# Side-chain swaps in a minibinder for an HAD-IA family hydrolase

The target is an HAD-IA family hydrolase from Corynebacterium.

Target sequence: MRGLVVDYCGVLDGAEEDRRRWRKVLTAAKEEGLSTAILSNDAGGPGAAQIRAWQEQGYVDDVILSGEVGAEKPSEEIFKIVGDRLDLSVKDLVLVDDSILNIRGAVDAGMIGIFYQQFDRAIVEITGVLGLEGEF

Starting binder: GKEEVLKFFDELGKLDLPANEVIEVYYEYGSARNVRIYEKMSPEELKELYDLIEERFEKAPEGGPLAFASKNAMNRVSMIHDRKIEALQ

Backbone model:
């Protein structure tokens, strides 16, 4: 029904404390029936192994890398590709990203944008918008 | 309630600051706080709020930071409204 799309650089690649908390958030989203994905402006290939590990370990349903799909944030095209991959309309997607340009692009495409600066503030917006319960 | 949200957008629109700084004010002071307010609202109240934020969006300079913040808020209010309607079914 709805999807949580998370940037990698500046969001999931931080301190171990925050990465542990992110794993809890993504697990809770999956348990609530949300689709989950990482969306990264990344060339892909072997250099993206650390990003793909999140999918391999079951924390996200998909990893979408700009170099592998031929479009990148903040283009409208990449956000529509994410919707197609998750079988969701862009209006049902939430992007968490530490780039204001990417957030503006997502909002222009019809997504909800959450500008990531620190976990404790972002989590209020994420849980409130998506209806996630629990302590993170 | 909705009066706090609307006051926030009205004050945001009065700021004489560069666009990126207005967006920073939105995220620093209003974005998360307003979501907490939306969560407590009924579907009917959310629908009313959506229309009032849309009025502000339509008056805002095209492509500017107030238009961005208003559109983002409309998208959030819409999603929370739909979620609450679904929960009633």
């Amino acid at each position: 029904m709805r999807g949580l799309v998370v940037d990698y650089c500046g969001v999931l690649d931080g301190a171990e404390e925050d990465r542990r908390r992110w794993r809890k958030v993504l697990t809770a989203a999956k348990e609530e029936g949300l689709s989950t994905a990482i969306l990264s402006n990344d060339a892909g290939g072997p250099g993206a192994a650390q990003i793909r590990a999140w999918q391999e370990q079951g924390y996200v349903d998909d990893v979408i890398l700009s170099g592998e799909v031929g479009a990148e944030k903040p283009s409208e095209e990449i956000f529509k590709i994410v919707g197609d991959r998750l079988d969701l309309s862009v209006k049902d997607l939430v992007l968490v990203d530490d780039s204001i340009l990417n957030i503006r692009g997502a909002v222009d495409a019809g997504m909800i944008g959450i500008f990531y600066q620190q976990f404790d503030r972002a989590i209020v917006e994420i849980t409130g918008v998506l209806g996630l319960e629990g302590e993170f | 309630g909705k009066e706090e949200v609307l006051k926030f957008f009205d004050e945001l629109g009065k700021l004489d600051l560069p666009a990126n700084e207005v967006i920073e004010v939105y995220y620093e002071y209003g974005s998360a706080r307003n979501v907490r307010i939306y969560e407590k609202m009924s579907p009917e109240e959310l629908k009313e709020l959506y229309d009032l934020i849309e009025e502000r969006f339509e008056k805002a300079p095209e492509g500017g930071p107030l238009a961005f913040a208003s559109k983002n808020a409309m998208n959030r209010v819409s999603m929370i409204h739909d979620r609450k309607i679904e929960a009633l079914q």

All structures and binding outcomes here are computed predictions, not laboratory measurements.

## Along binder helix 2

Q: Binder Tyr27 rests against target Ile103 and Phe115 and hydrogen-bonds to Gly113's backbone. Should I expect Tyr27 to Trp to leave binding intact, or change it?

A: Leave it intact, by prediction. Trp loses that bond but reaches target Ile100 and Ile114, perhaps an even trade. The starting design remains the running best.

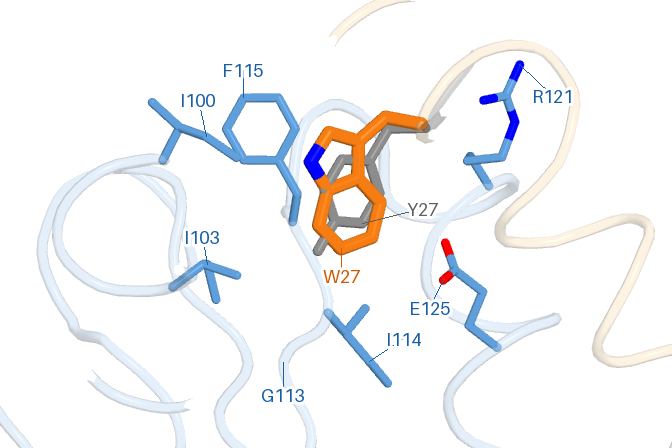
Tyr27 to Trp, with the old side chain gray, the new one orange and target residues, including Ile103 and Phe115, blue. These views use one predicted model apiece and draw its polar contacts as dashes; a bond that most other predictions lack is treated as absent in the text.

Q: Binder Arg36 leans on target Val124. Is Arg36 to His expected to enhance or reduce affinity?

A: Neither is expected. His also meets Val124, which may be all this position needs. Arg stays.

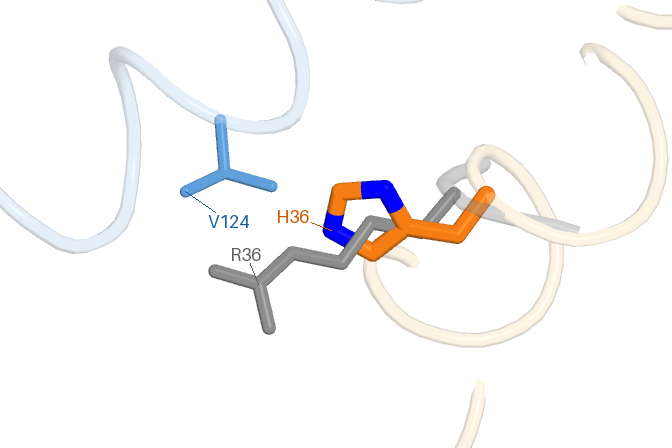
Arg36 to His beside target Val124.

## Binder helix 4 and the charged contacts

Q: Binder Asn72 touches target Val107 and hydrogen-bonds to Gly113's backbone. True or false: Asn72 to Arg would beat the running best in predicted binding.

A: False, it falls far behind. Arg keeps both contacts and adds a salt bridge to target Glu125, but binder Ile23, Tyr27 and Ala32 lose contacts. The longer side chain may push helix 2 aside.

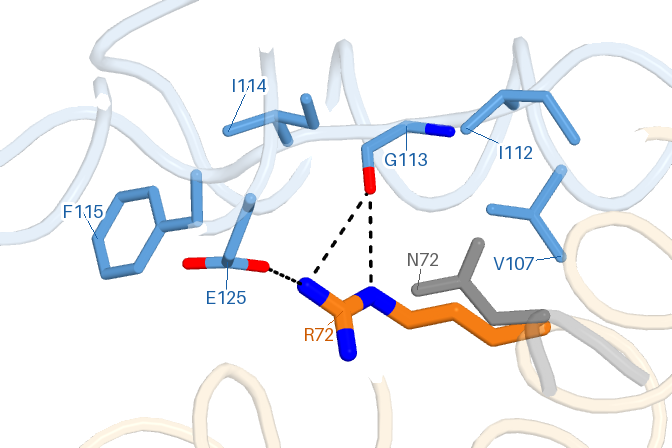
Asn72 to Arg near target Val107, Gly113 and Glu125.

Q: Binder Arg83 lies against target Arg2, Leu130 and Gly131 and hydrogen-bonds to the Gly128 and Val129 backbone. Should I expect Arg83 to Met to preserve binding, or change it?

A: Preserve it, in the prediction. Met keeps the packing without the hydrogen bonds, suggesting they are dispensable. Arg stays.

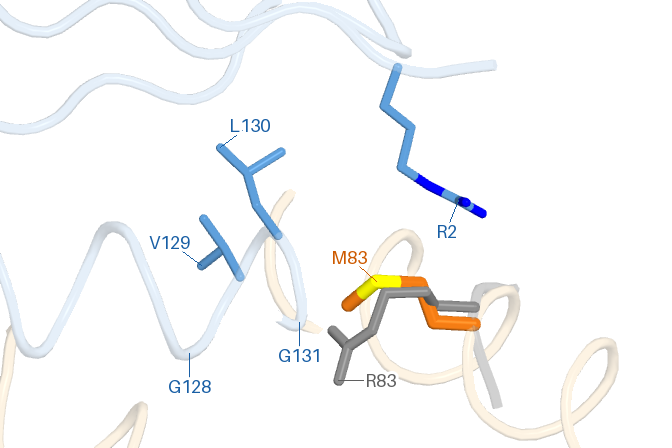
Arg83 to Met near target Arg2, Leu130 and Gly131.

Q: Binder Ile80 touches target Val129, and binder Glu86 forms a salt bridge with target Arg2. Is Ile80 to Phe with Glu86 to Asp expected to enhance or reduce affinity?

A: Expected to reduce it sharply. Phe still meets Val129, Asp loses the bridge, and binder Arg36, Glu39 and Arg76 lose packing while Asn75 gains some. The bulky ring may crowd the interface, though this round cannot separate the swaps.

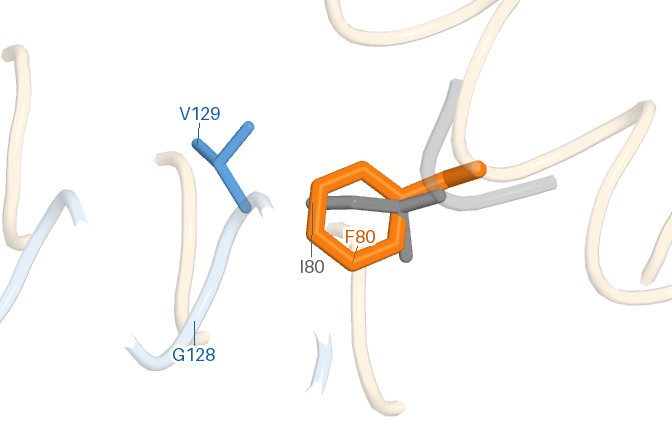
Ile80 to Phe beside target Gly128 and Val129.

Q: Binder Glu28 and Glu86 pair with target Arg121 and Arg2, respectively. True or false: Glu28 to Trp with Glu86 to Leu would outperform the running best.

A: False, they are predicted to tie, and neither swap is kept. Both salt bridges go, but Trp lies against Arg121 and binder Asn20 gains a hydrogen bond to target Arg104, possibly compensating.

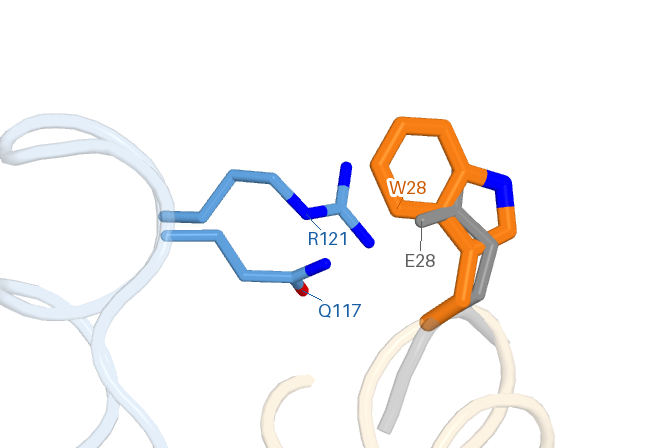
Glu28 to Trp near target Gln117 and Arg121.

Q: Binder Asp82 grazes target Arg2, the partner of binder Glu86. Should I expect Asp82 to Gln with Glu86 to Leu to leave binding intact, or change it?

A: Predicted binding stays intact, and the running best stands. Gln only brushes target Arg2, Lys91 and Asp92, and Leu makes no lasting contact. The lost bridge probably contributes little.

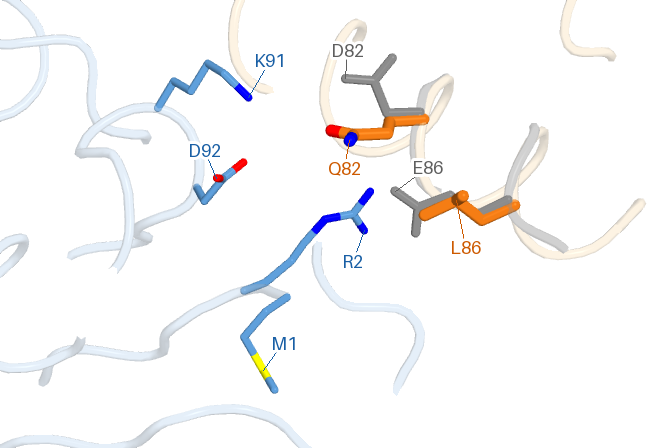
Asp82 to Gln and Glu86 to Leu near target Arg2, Lys91 and Asp92.

## The binder helices flanking target Gly128

Q: Binder Ile80 sits against target Val129. Is Ile80 to Gln expected to raise or lower affinity?

A: Neither is expected, so Ile stays. Gln merely skims target Gly128, and binder Arg36, Glu39 and Arg76 lose the same packing as in the Phe80 round. Those losses alone therefore seem unable to explain that earlier drop.

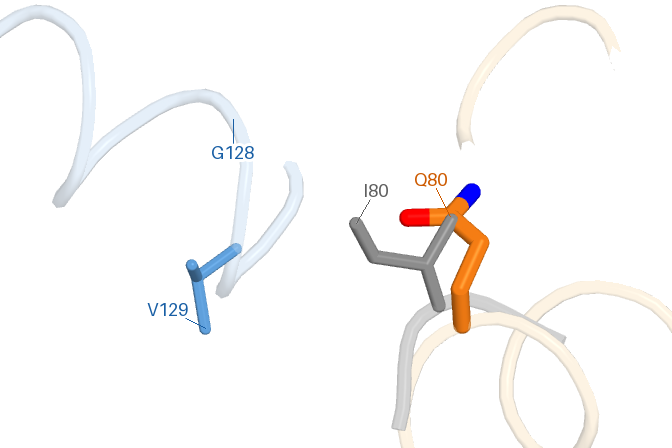
Ile80 to Gln beside target Gly128 and Val129.

Q: Binder Val35 meets target Gly128 and Val129, while binder Phe68 covers target Ile103, Arg104 and Val107. True or false: Val35 to Ile with Phe68 to Tyr would improve modelled binding.

A: False, the designs tie, and neither swap is kept. Both residues retain their partners, Ile adds target Glu125, and binder Arg36 leaves target Val124. Modest enlargement seems tolerable.

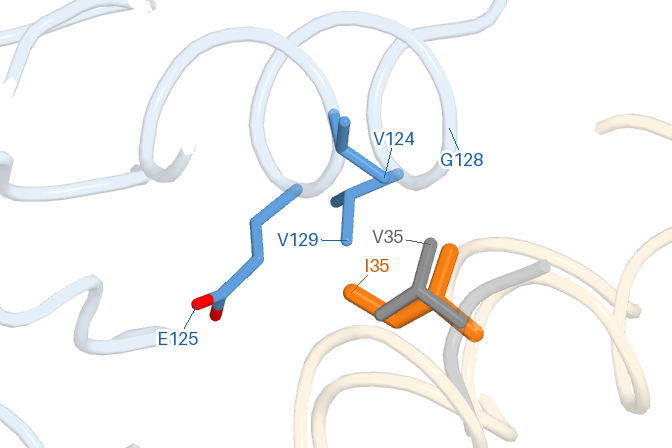
Val35 to Ile near target Glu125, Gly128 and Val129.

Q: Binder Glu39 touches target Gly128, and binder Met79 nestles among target Arg2, Asp92, Val94, Ile112 and Val129. Should I expect Glu39 to Lys with Met79 to Leu to preserve binding, or change it?

A: Change it, much for the worse by prediction. The binder shifts, Leu has no stable contact, and Lys only grazes target Val107 and Ile112. Branched Leu may lack Met's reach, but the charge reversal could also be responsible.

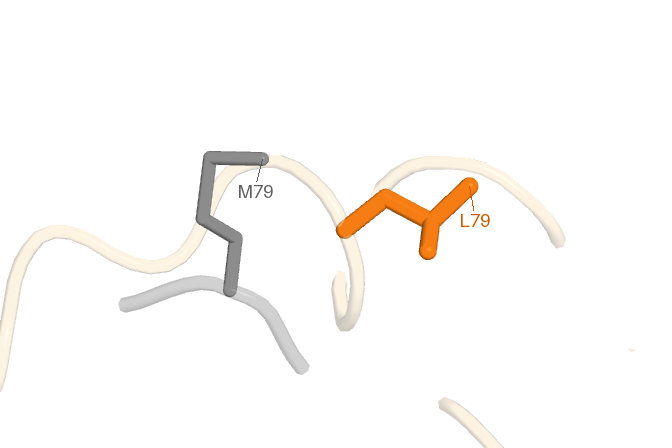
Met79 to Leu, with the old binder laid onto the new pose and no target residue close enough to draw.

Q: Binder Glu39 and Ile80 contact target Gly128 and Val129, respectively. Is Glu39 to Gln with Ile80 to Thr expected to enhance or reduce affinity?

A: Expected to do neither, leaving the running best unchanged. Gln adds a hydrogen bond to Gly128's backbone, perhaps offsetting the contact that the smaller Thr loses.

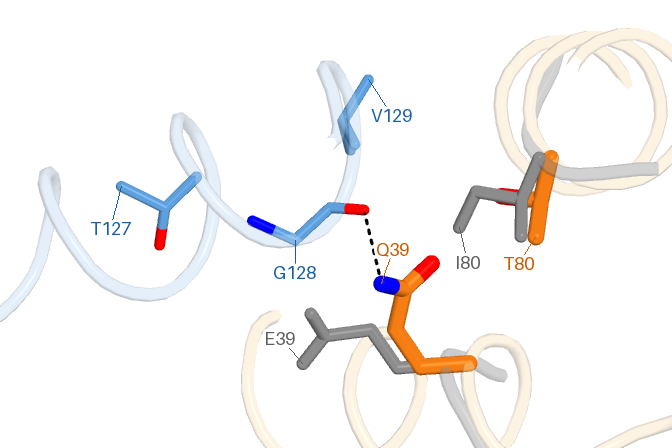
Glu39 to Gln and Ile80 to Thr near target Thr127, Gly128 and Val129.

Q: Binder Tyr29, on helix 2, has no consistent target contact. True or false: Tyr29 to Glu would outperform the running best.

A: True, it is predicted to bind better and becomes the running best. Glu makes no lasting contact either. Binder Asn20 gains a hydrogen bond to target Arg104, and binder Arg83 leaves target Gly131, but the contacts do not clearly explain the gain.

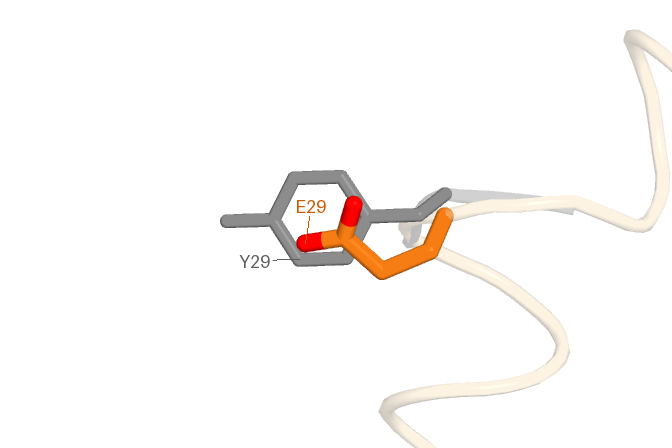
Tyr29 to Glu, with no target residue close enough to draw.

## Around target Arg104 and Val107

Q: Binder Ala19 brushes target Arg104, and binder Asn75 hydrogen-bonds to the target backbone at Gly110 and Met111. Should I expect Ala19 to Ser with Asn75 to Leu to leave binding intact, or change it?

A: Change it, for the better by prediction, and both swaps join Glu29 in the running best. Ser hydrogen-bonds to Arg104, Leu lies across target Gly110, Met111 and Ile112, and binder Lys71 gains a hydrogen bond to target Val107's backbone. The new bonds, the nonpolar packing or both may help.

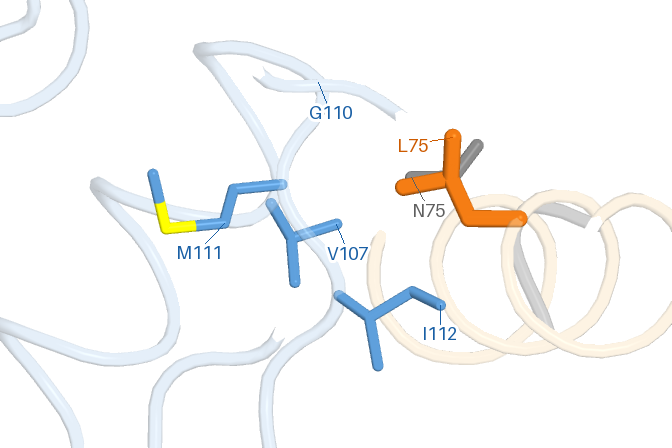
Asn75 to Leu near target Gly110, Met111 and Ile112.

Q: Binder Ile23 rests on target Ile100 and Arg104. Is Ile23 to Val expected to raise or lower affinity?

A: Neither is expected. Val reaches both, so the extra carbon appears unnecessary. Ile stays.

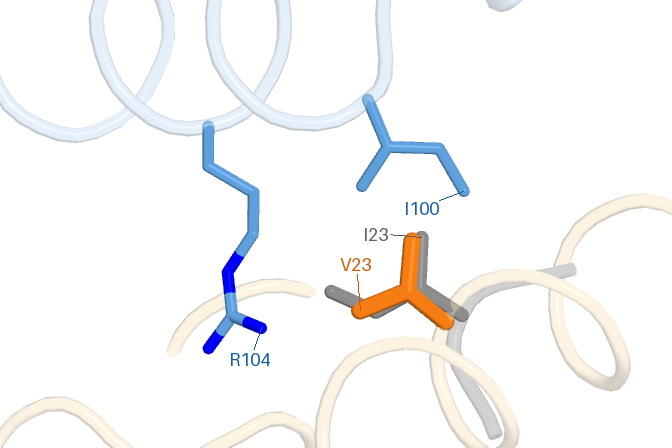
Ile23 to Val beside target Ile100 and Arg104.

Q: Binder Glu39 meets target Gly128, and binder Phe68 covers target Ile103, Arg104 and Val107. True or false: Glu39 to Ile with Phe68 to Trp would beat the running best.

A: False, it is predicted to do far worse. The binder cannot be placed reliably, so its contacts are unknown. Trp may be too large, or Ile may suit position 39 poorly.

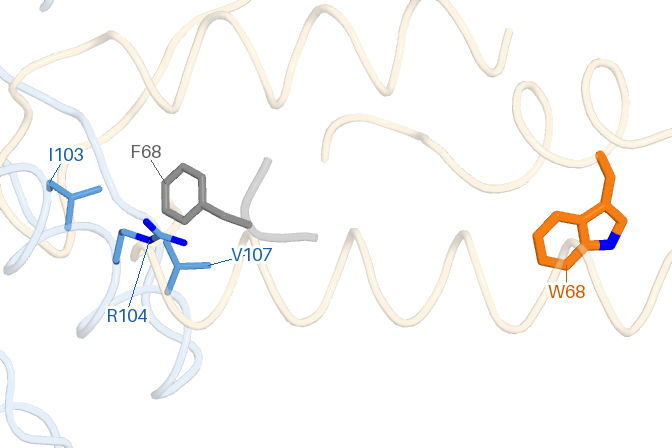
Phe68 to Trp, laid onto the earlier design's pose, near target Ile103, Arg104 and Val107.

Q: Binder Phe68 covers that same patch, and binder Glu86 pairs with target Arg2. Should I expect Phe68 to Tyr with Glu86 to Arg to preserve binding, or change it?

A: Preserve it, as modelled, and neither swap is kept. Tyr holds the ring's contacts, while Arg puts a like charge near Arg2, a repulsion that solvent may soften.

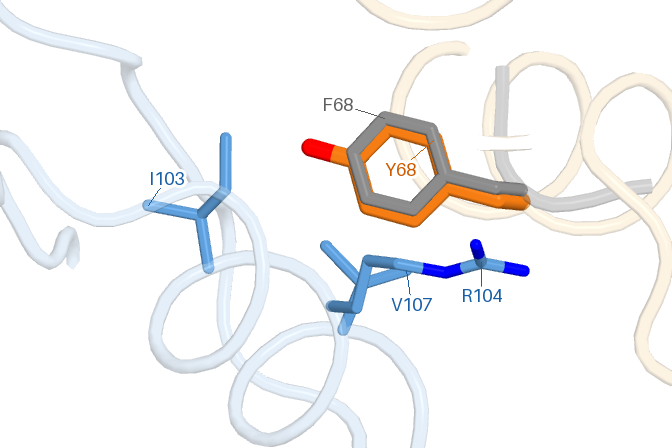
Phe68 to Tyr near target Ile103, Arg104 and Val107.

## The whole interface

The overall best carries Ala19 to Ser, Tyr29 to Glu and Asn75 to Leu. It is predicted to bind better than the start, with a confidently modelled interface.

Final binder: GKEEVLKFFDELGKLDLPSNEVIEVYYEEGSARNVRIYEKMSPEELKELYDLIEERFEKAPEGGPLAFASKNAMLRVSMIHDRKIEALQ

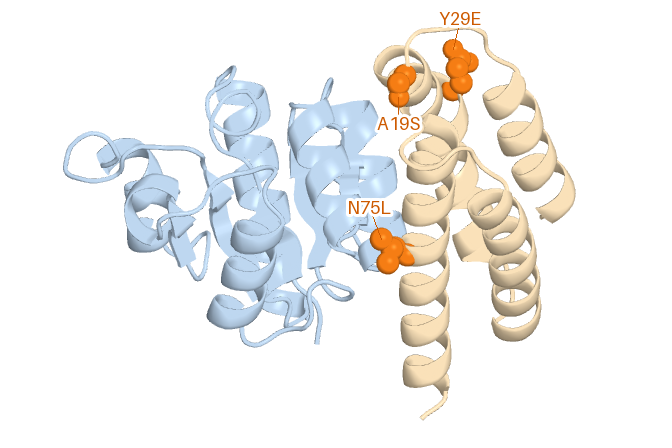
The final complex, with the target pale blue, the binder pale orange and the changed side chains as orange spheres.

The predictions favor nonpolar packing from binder helices 2 and 4: aromatic rings at positions 27 and 68 against target Ile103, Val or Ile at 23 and 35, and Met79 reaching toward target Val94 and Ile112. They favor compact, polar Asn72 on the binder against the target backbone. Small, hydrogen-bonding Ser19 and hydrophobic Leu75 help the binder as a pair, and its Glu29 helps without steady contact.

Binder positions 28, 36, 83 and 86 look forgiving, and the salt bridges at 28 and 86 seem expendable. The predictions argue against Arg72 in the binder, despite its added bridge, and against Phe80 with Asp86, Lys39 with Leu79, and Ile39 with Trp68. Extra bulk at 68 or 80 and lost reach at 79 are plausible culprits, but none is tested alone.